# A helical minibinder against a Gordonibacter TetR-family protein

The starting design is a 64-residue minibinder, two helices joined by a loop, set against a largely helical site on a TetR-family regulatory protein from Gordonibacter.

Target sequence: MDSGSRASAARRAIVEAYIDLMEEKPYDSIRVKELVQRSNVARSTFYVHFRDAIDVLEGIEGTLLGLLSLYRSDGDAYKGAIAGMPFECMENWFEVCIEHERVLRALTGPHGDPYFTVRLQNQIRQELNQMMDDDRAPRDRLRPYYVELLTASYIGLMSYIVKEKNKSEYLEAHELASIANSTSAAYYKLSDKAPRLSDERLFGAKAPIGEDGGEDRPETAR

Starting binder: GEEELKERIRALQRRARELVAEIHALGVLDPEEFERLFREFKTARALLAIALAEYERRYGRFRA

This is the structural model for those sequences.
């Protein structure tokens, strides 16, 4: 048990050192010598866990992409699984962005790996296309353009919230998902061949921000 | 039977939710342990998809 805890502690120290250094200098200039020095682990311990400095970066990126994919709907899984409805997948996507804003800011900042954003965009496109296939939306000529628009909106909102200084004015994940999902709702309303989806499927269990004119006014007869 | 398949689906759903909680608690700082948990999660999700597909083939839509 202690050996597993020590191994985890060493990996955490090394990864933390990488993120710290990436905030200070270009990702591809970070060397193992700096990582072992900053993390205070022995060089031999470093090589037990990682091949080189780029391997540490690839671990960080892969983990973050995995976290962002965690709630992906894949059809049958959403029928009572962890992700639930497509809107909830998007809401959880933004929750991960908020929770991991520091590492996202480092990766997308002036010292970060420019290919991380490319990998993220490709993952979002794949996930959106899968969700649209699950909804039986046709692969018509409009769909690739809406997929690009939605992908850009997710990246734009993520980039804004991880870099914005005034955190007290940030929207919550539900509100961010509502903004991002408004383009998807428009696609389904405008496409003659796409299926009509319920408000719950498009906007989750809560009413969208300002879209539904029905404030809940219970008619208390007494 | 139908009830045994329902219980398997529910068990897989519980396992998947447990793995998600562990993965979130782990975060980004331990990629090796993340990869281990994520493989287990993908396996549970794949088994759940298979069980749900079989349930729906035999009994119609699963409702929990």
């Amino acid at each position: 048990m202690d050996s597993g805890s020590r191994a985890s502690a060493a990996r955490r120290a090394i990864v933390e050192a990488y993120i710290d250094l990436m905030e200070e200098k270009p990702y591809d200039s970070i060397r193992v010598k700096e990582l072992v020095q900053r993390s205070n682990v022995a060089r031999s311990t470093f090589y037990v866990h990682f091949r080189d400095a780029i391997d540490v970066l690839e671990g960080i990126e892969g983990t973050l992409l995995g976290l962002l994919s965690l709630y992906r709907s894949d059809g049958d899984a959403y029928k009572g699984a962890i992700a639930g409805m497509p809107f909830e997948c998007m809401e959880n996507w933004f929750e991960v962005c908020i929770e991991h804003e520091r590492v996202l800011r480092a990766l997308t900042g002036p010292h970060g790996d420019p290919y991380f954003t490319v990998r993220l965009q490709n993952q979002i496109r794949q996930e959106l296309n899968q969700m649209m296939d699950d909804d039986r939306a046709p692969r018509d000529r409009l769909r690739p353009y809406y997929v690009e628009l939605l992908t850009a909106s997710y990246i734009g909102l993520m980039s804004y919230i991880v870099k914005e200084k005034n955190k007290s004015e940030y929207l919550e994940a539900h509100e961010l998902a509502s903004i991002a999902n408004s383009t998807s709702a428009a696609y389904y309303k405008l496409s003659d061949k796409a299926p009509r989806l319920s408000d719950e499927r498009l906007f989750g269990a809560k009413a969208p921000i300002g879209e539904d004119g029905g404030e809940d006014r219970p008619e208390t007869a007494r | 039977g139908e009830e045994e398949l329902k219980e398997r689906i529910r068990a897989l759903q519980r396992r998947a939710r447990e793995l998600v909680a562990e993965i979130h608690a782990l975060g980004v700082l331990d990629p090796e342990e993340f990869e281990r948990l994520f493989r287990e999660f993908k396996t549970a999700r794949a088994l759940l998809a298979i069980a749900l597909a079989e349930y729906e083939r035999r009994y119609g839509r699963f409702r929990a």

The binder's first helix lays V20, I23 and H24 against target L70, which F38 and F41 reach from the second. Binder V28 to E32, around the turn, meet target R11, R12, V15, T63 and H100. All structures and binding changes here are computed from modelled interfaces, not measured. Each variant is compared with the baseline, the best design so far.

## 1. Position 20

The first mutation is V to A at position 20, where the valine rests on target L70 and Y71. When it is introduced, the predicted complex is about as tight as before. Alanine keeps only L70, while binder H24 trades its L70 contact for a hydrogen bond to target E99. The valine's extra bulk seems dispensable, but the baseline stays.

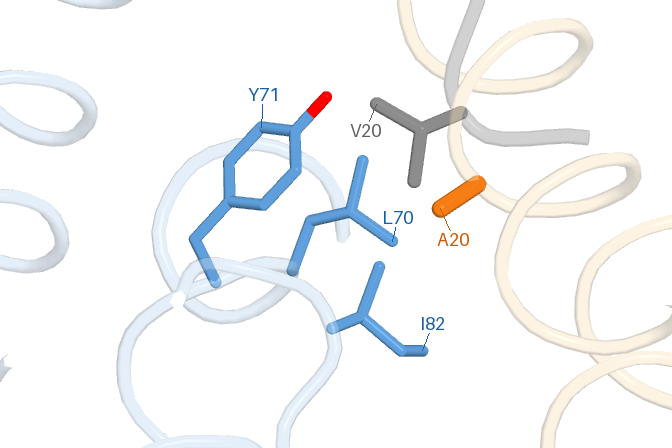
V to A at position 20 near target L70 and Y71, with the old side chain gray, the new one orange and target residues blue. Each close-up shows one of several predicted models, with close polar atoms joined by dashes; the text goes by what most predictions agree on, which may be fewer bonds.

## 2. Position 29

Next is L to D at position 29, a loop residue lying on target R12 and V15. Per the model, this probably impairs recognition severely. No reliable pose emerges, plausibly because a short carboxylate cannot cover the valine and sits close to target E16.

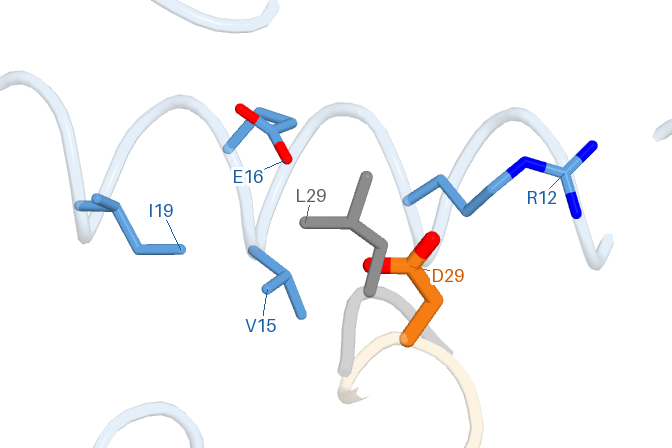
L to D at position 29, beside target R12, V15 and E16.

## 3. Positions 17, 29 and 41

This variant combines R to L at position 17, L to K at 29 and F to L at 41. Binder R17 has no steady partner, L29 touches target R12 and V15, and F41 touches target L70. Once these are in place, the binder is predicted to bind more loosely. L17 finds no partner, K29 loses V15 and L41 only grazes L70. Either loss of nonpolar contact could be responsible.

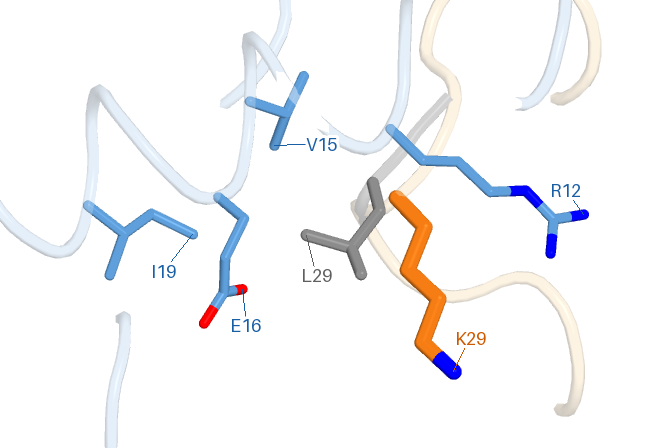
L to K at position 29, beside target R12, V15 and E16.

## 4. Position 17

Here the mutation is R to E at position 17, where the arginine makes no lasting target contact. When it is introduced, the modelled complex is tighter, and this becomes the baseline. The glutamate merely brushes target I82, so the contacts do not explain the gain.

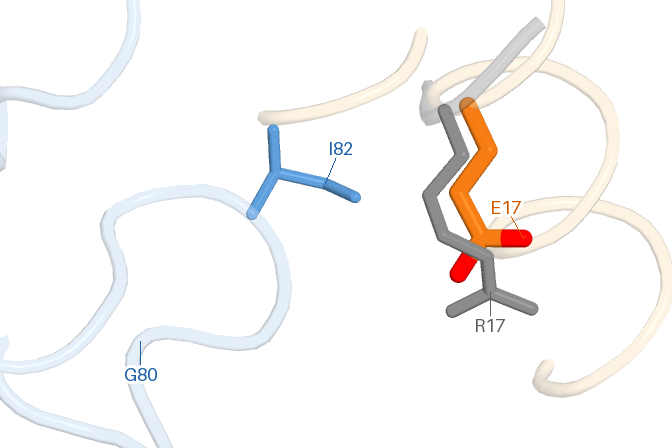
R to E at position 17, near target G80 and I82.

## 5. Positions 20, 41 and 56

The mutations are V to S at position 20, F to K at 41 and E to F at 56. Binder V20 and F41 both lean on target L70, V20 also on Y71, and E56 pairs with target K79. Per the model, recognition probably suffers badly. The binder has no convincing placement. Polar groups beside L70 and the removal of a salt bridge are both suspects.

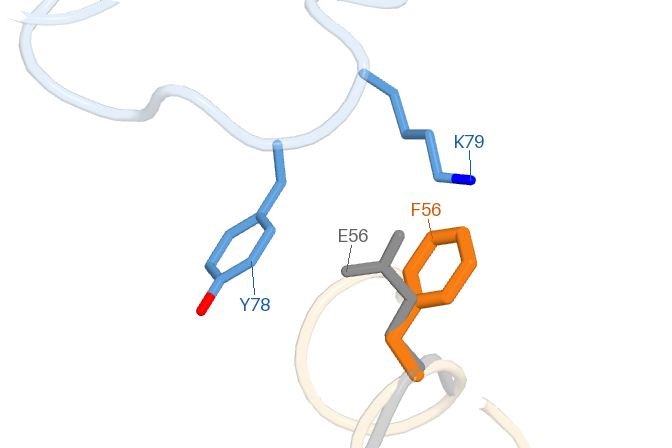
E to F at position 56, laid onto the earlier pose near target Y78 and K79.

## 6. Position 38

Now comes F to R at position 38, whose ring lies on target G66 and L70. With this variant in place, the binder is expected to bind much as before. Arginine just skims target G66, S69 and L70, suggesting that the ring contributes little. The baseline is unchanged.

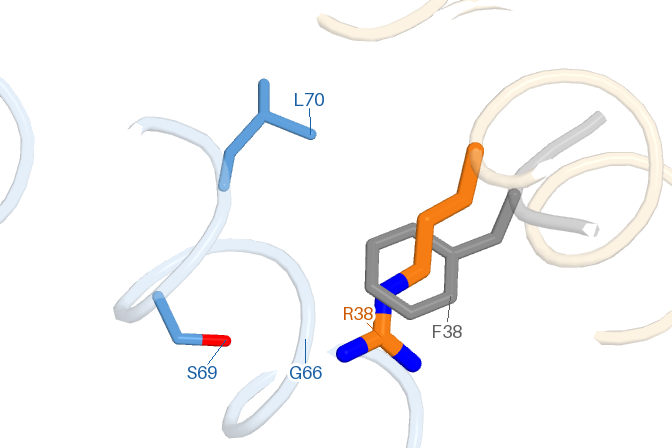
F to R at position 38, beside target G66, S69 and L70.

## 7. Positions 29, 48 and 52

This variant carries L to V at position 29, L to W at 48 and L to Y at 52. In the baseline, binder L29 covers target R12, V15 and E16, L48 grazes target A81 and I82, and L52 meets target K79. When all three are introduced, the predicted complex is far weaker. Yet V29 keeps the same partners and W48 packs more closely. Y52 leaves K79 and binder R45 loses its salt bridge to target D74, but the contacts hardly account for so large a drop.

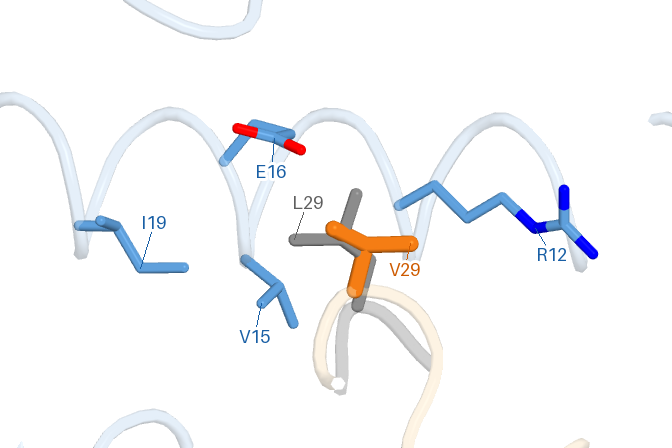
L to V at position 29, beside target R12, V15 and E16.

## 8. Position 38

The mutation is F to Q at position 38, again replacing the ring on target G66 and L70. Per the model, it probably leaves recognition intact. Glutamine retains only a faint contact with G66, another sign that this position is tolerant. The baseline keeps its phenylalanine.

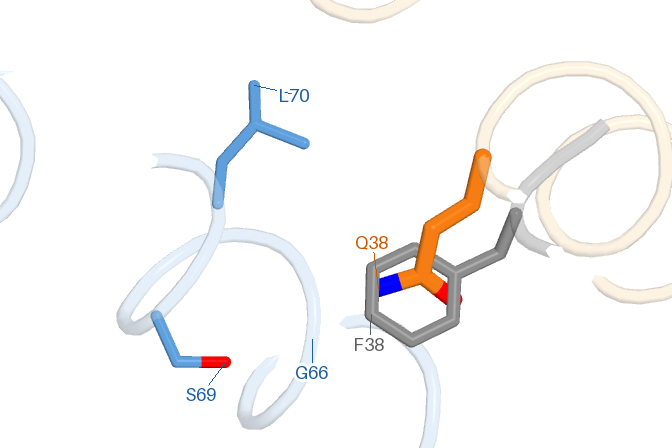
F to Q at position 38, beside target G66, S69 and L70.

## 9. Positions 29, 32 and 45

Here we have L to E at position 29, E to Q at 32 and R to W at 45. Binder L29 covers target R12, V15 and E16, E32 pairs with target R11, and R45 engages target D74 and the R72 backbone. Once these are made, predicted binding is far looser, with no dependable pose. The acid at 29 echoes variant 2, though two salt bridges are removed as well.

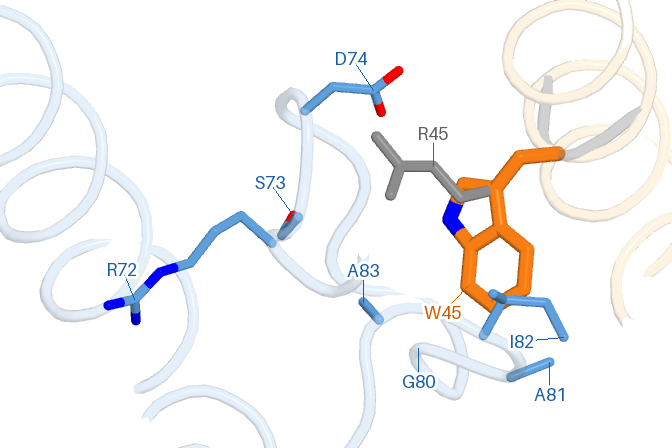
R to W at position 45, laid onto the earlier pose near target R72, D74 and I82.

## 10. Positions 20, 26 and 29

This variant combines V to A at position 20, L to V at 26 and L to W at 29. Binder V20 rests on target L70 and Y71, L26 grazes target R12, and L29 covers R12, V15 and E16. When they are introduced, the computed complex is tighter, and all three enter the baseline.

W29 keeps the leucine's partners and adds target V103, while V26 still only grazes R12. A20 holds target Y71, which binder F41 and R45 now also reach. The broad indole is an attractive explanation, but no variant tests it alone.

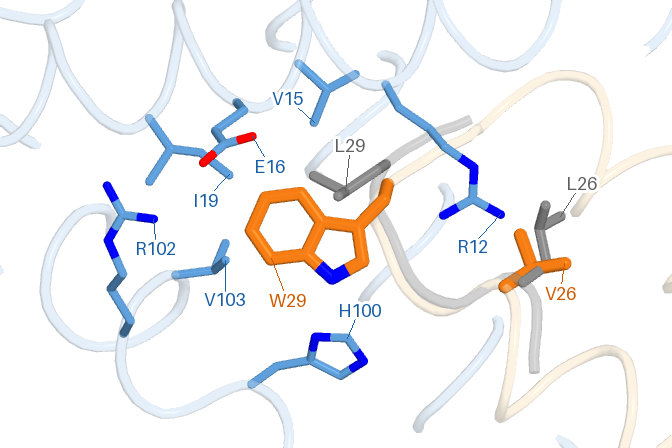
L to W at position 29 and L to V at 26, near target R12, V15, E16 and V103.

## 11. Positions 32, 34 and 45

The mutations are E to D at position 32, F to L at 34 and R to F at 45. Binder E32 pairs with target R11, F34 spans target T63, G66 and L67, and R45 meets target Y71 and I82. Per the model, recognition is probably much impaired. No pose is trustworthy. The shorter side chains at 32 and 34 may fall short of their partners, or the ring at 45 may fit poorly.

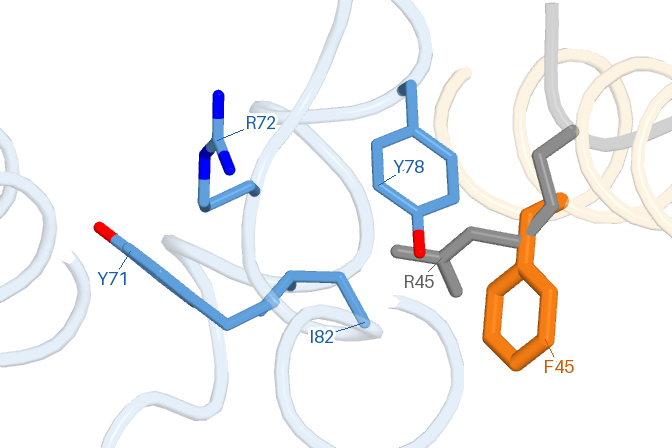
R to F at position 45, near target Y71, Y78 and I82.

## 12. Position 40

Next is E to A at position 40, which has no steady target contact. With this variant in place, predicted binding is essentially unchanged. Alanine finds no partner either, as suits a position outside the interface. The baseline stays.

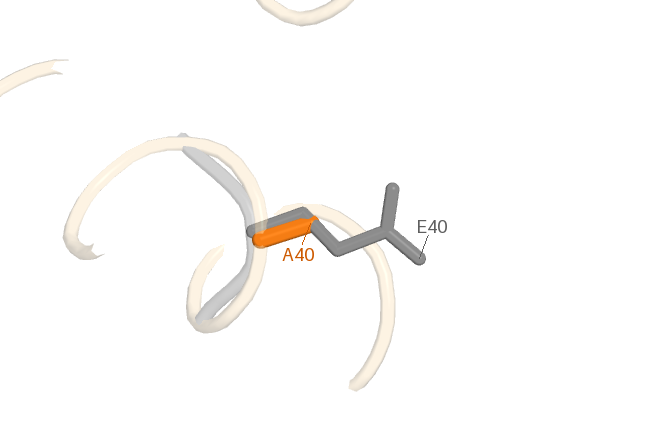
E to A at position 40, with no target residue close enough to draw.

## 13. Positions 29, 30 and 31

This variant has W to N at position 29, D to Y at 30 and P to L at 31. Binder W29 covers target R12, V15, E16 and V103, D30 bonds to target S8 and R11, and P31 sits on target V15 and G59. When these are introduced, the modelled complex is far weaker and lacks a credible pose. Nonpolar cover, a salt bridge and proline's backbone restraint go together, so their effects cannot be separated.

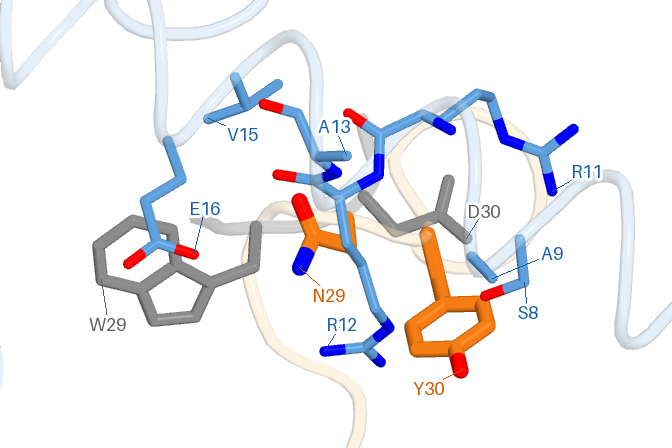
W to N at position 29 and D to Y at 30, laid onto the earlier pose near target S8, R11, R12 and V15.

## 14. Positions 38, 40 and 45

Here the mutations are F to R at position 38, E to A at 40 and R to I at 45. Binder F38 touches target L70, E40 has no steady partner, and R45 lies on target Y71 and I82, hydrogen-bonding to the Y71 backbone. Per the model, the combination probably enhances recognition, and it becomes the baseline.

The pose shifts. I45 settles on target Y78 and I82, binder Q13 and E17 reach target M85, and E17 also meets P86. R38 only skims the surface and A40 remains free. Those two mutations were each neutral earlier, which hints that isoleucine suits this nonpolar patch, although it is never tested alone.

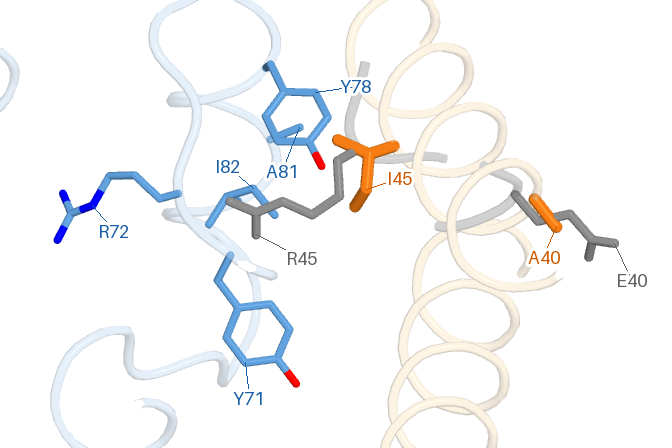
R to I at position 45 and E to A at 40, with target Y71, Y78 and I82.

## 15. Positions 25, 31 and 48

This variant carries A to M at position 25, P to R at 31 and L to A at 48. Binder A25 grazes target R12, P31 sits on target V15 and G59, and L48 covers target A81 and M85. Once they are made, the binder is predicted to bind far more loosely, with no reliable placement. Arginine may crowd the proline's site, and alanine at 48 would give up nonpolar contact.

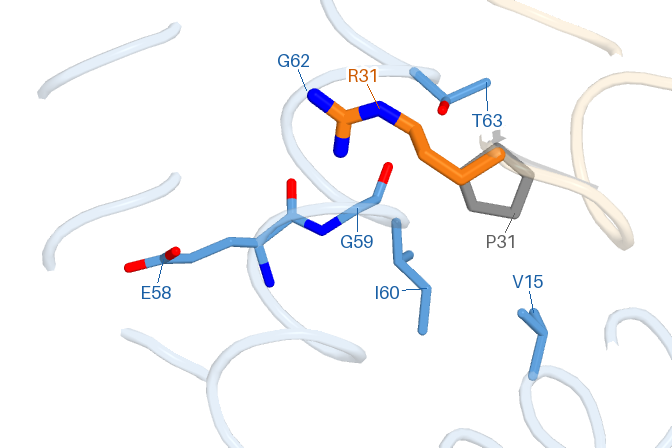
P to R at position 31, laid onto the earlier pose near target V15, G59 and T63.

## 16. Position 28

The mutation is V to A at position 28, a loop residue nestled against target I60, T63 and H100. When it is introduced, the predicted complex is far weaker. Removing just two methyl groups leaves no convincing pose, suggesting that the valine anchors the loop by filling this spot.

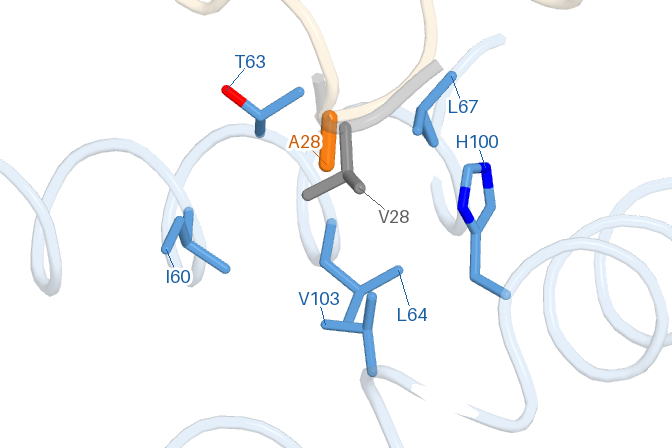
V to A at position 28, laid onto the earlier pose near target I60, T63 and H100.

## 17. Positions 25, 41 and 45

Now come A to W at position 25, F to R at 41 and I to V at 45. Binder A25 grazes target R12, F41 lies among target L70, Y71, I82 and F87, and I45 touches target Y78 and I82. Per the model, recognition probably deteriorates sharply. No dependable pose remains. Placing a charge in the phenylalanine's hydrophobic surroundings is a likely cost, though the other mutations may contribute.

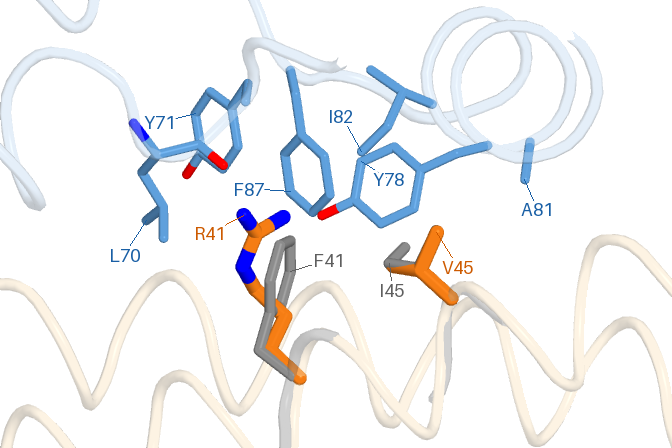
F to R at position 41 and I to V at 45, laid onto the earlier pose near target L70, Y71, Y78, I82 and F87.

## 18. Positions 24, 32 and 45

This variant combines H to N at position 24, E to M at 32 and I to L at 45. Binder H24 rests on target L70 and hydrogen-bonds to Y71 and N92, E32 pairs with target R11, and I45 touches target Y78 and I82. With these in place, the binder is expected to bind more loosely. N24 loses both hydrogen bonds, M32 touches R11 without a salt bridge, and L45 keeps only Y78. Binder Q13 and E17 also lose target M85, so the cost may be spread over several sites.

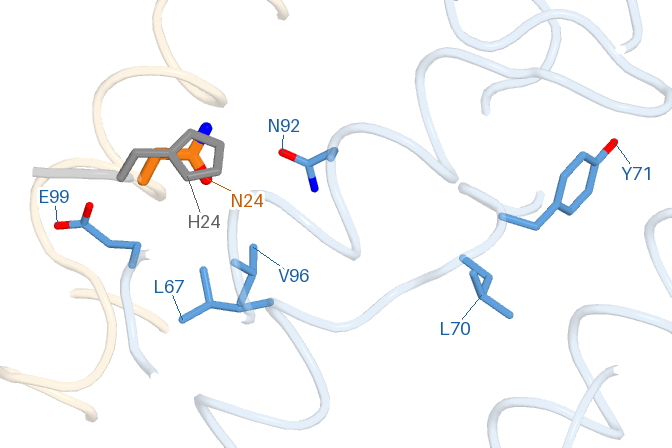
H to N at position 24, near target L70, Y71 and N92.

## What this target wants from a binder

The best design is variant 14, predicted to bind far better than the start, with a confidently modelled interface. It carries E17, A20, V26, W29, R38, A40 and I45.

Final binder: GEEELKERIRALQRRAEELAAEIHAVGVWDPEEFERLRRAFKTAIALLAIALAEYERRYGRFRA

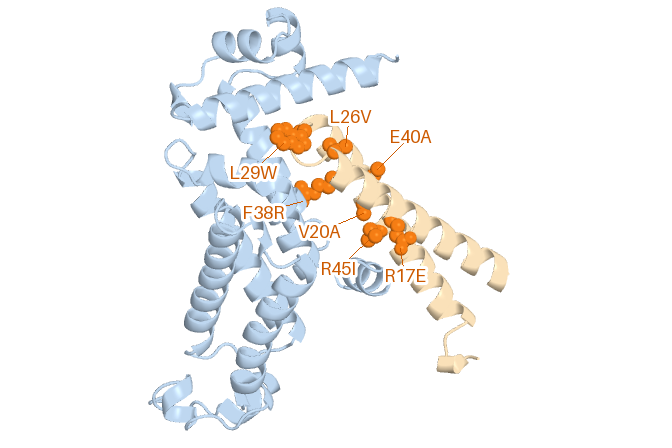
The final complex, with the target pale blue, the binder pale orange and side chains that differ from the start as orange spheres.

The predictions favor two well-packed regions. Around the binder's turn, they favor valine at 28 against target I60, T63 and H100, and a large hydrophobic residue at 29, tryptophan in the best design, reaching target V15 and V103. Binder D30 and E32 supply acids for target R11, while P31 and F34 pack compactly along the neighboring target helices.

Along the binder's helices, the model favors aromatic F41 among target L70, Y71, I82 and F87, with aliphatic I45 and L48 continuing onto Y78, A81 and M85. Binder H24 adds hydrogen bonds, and glutamate is preferred to arginine at 17. Alanine suffices at 20, and positions 38 and 40 appear forgiving.

The clearest things to avoid are shrinking V28 and placing an acid at 29. Charges at 41, replacement of P31 and changes to the acids facing target R11 also accompany weaker predicted binding, but only in combined variants, so those warnings are less certain.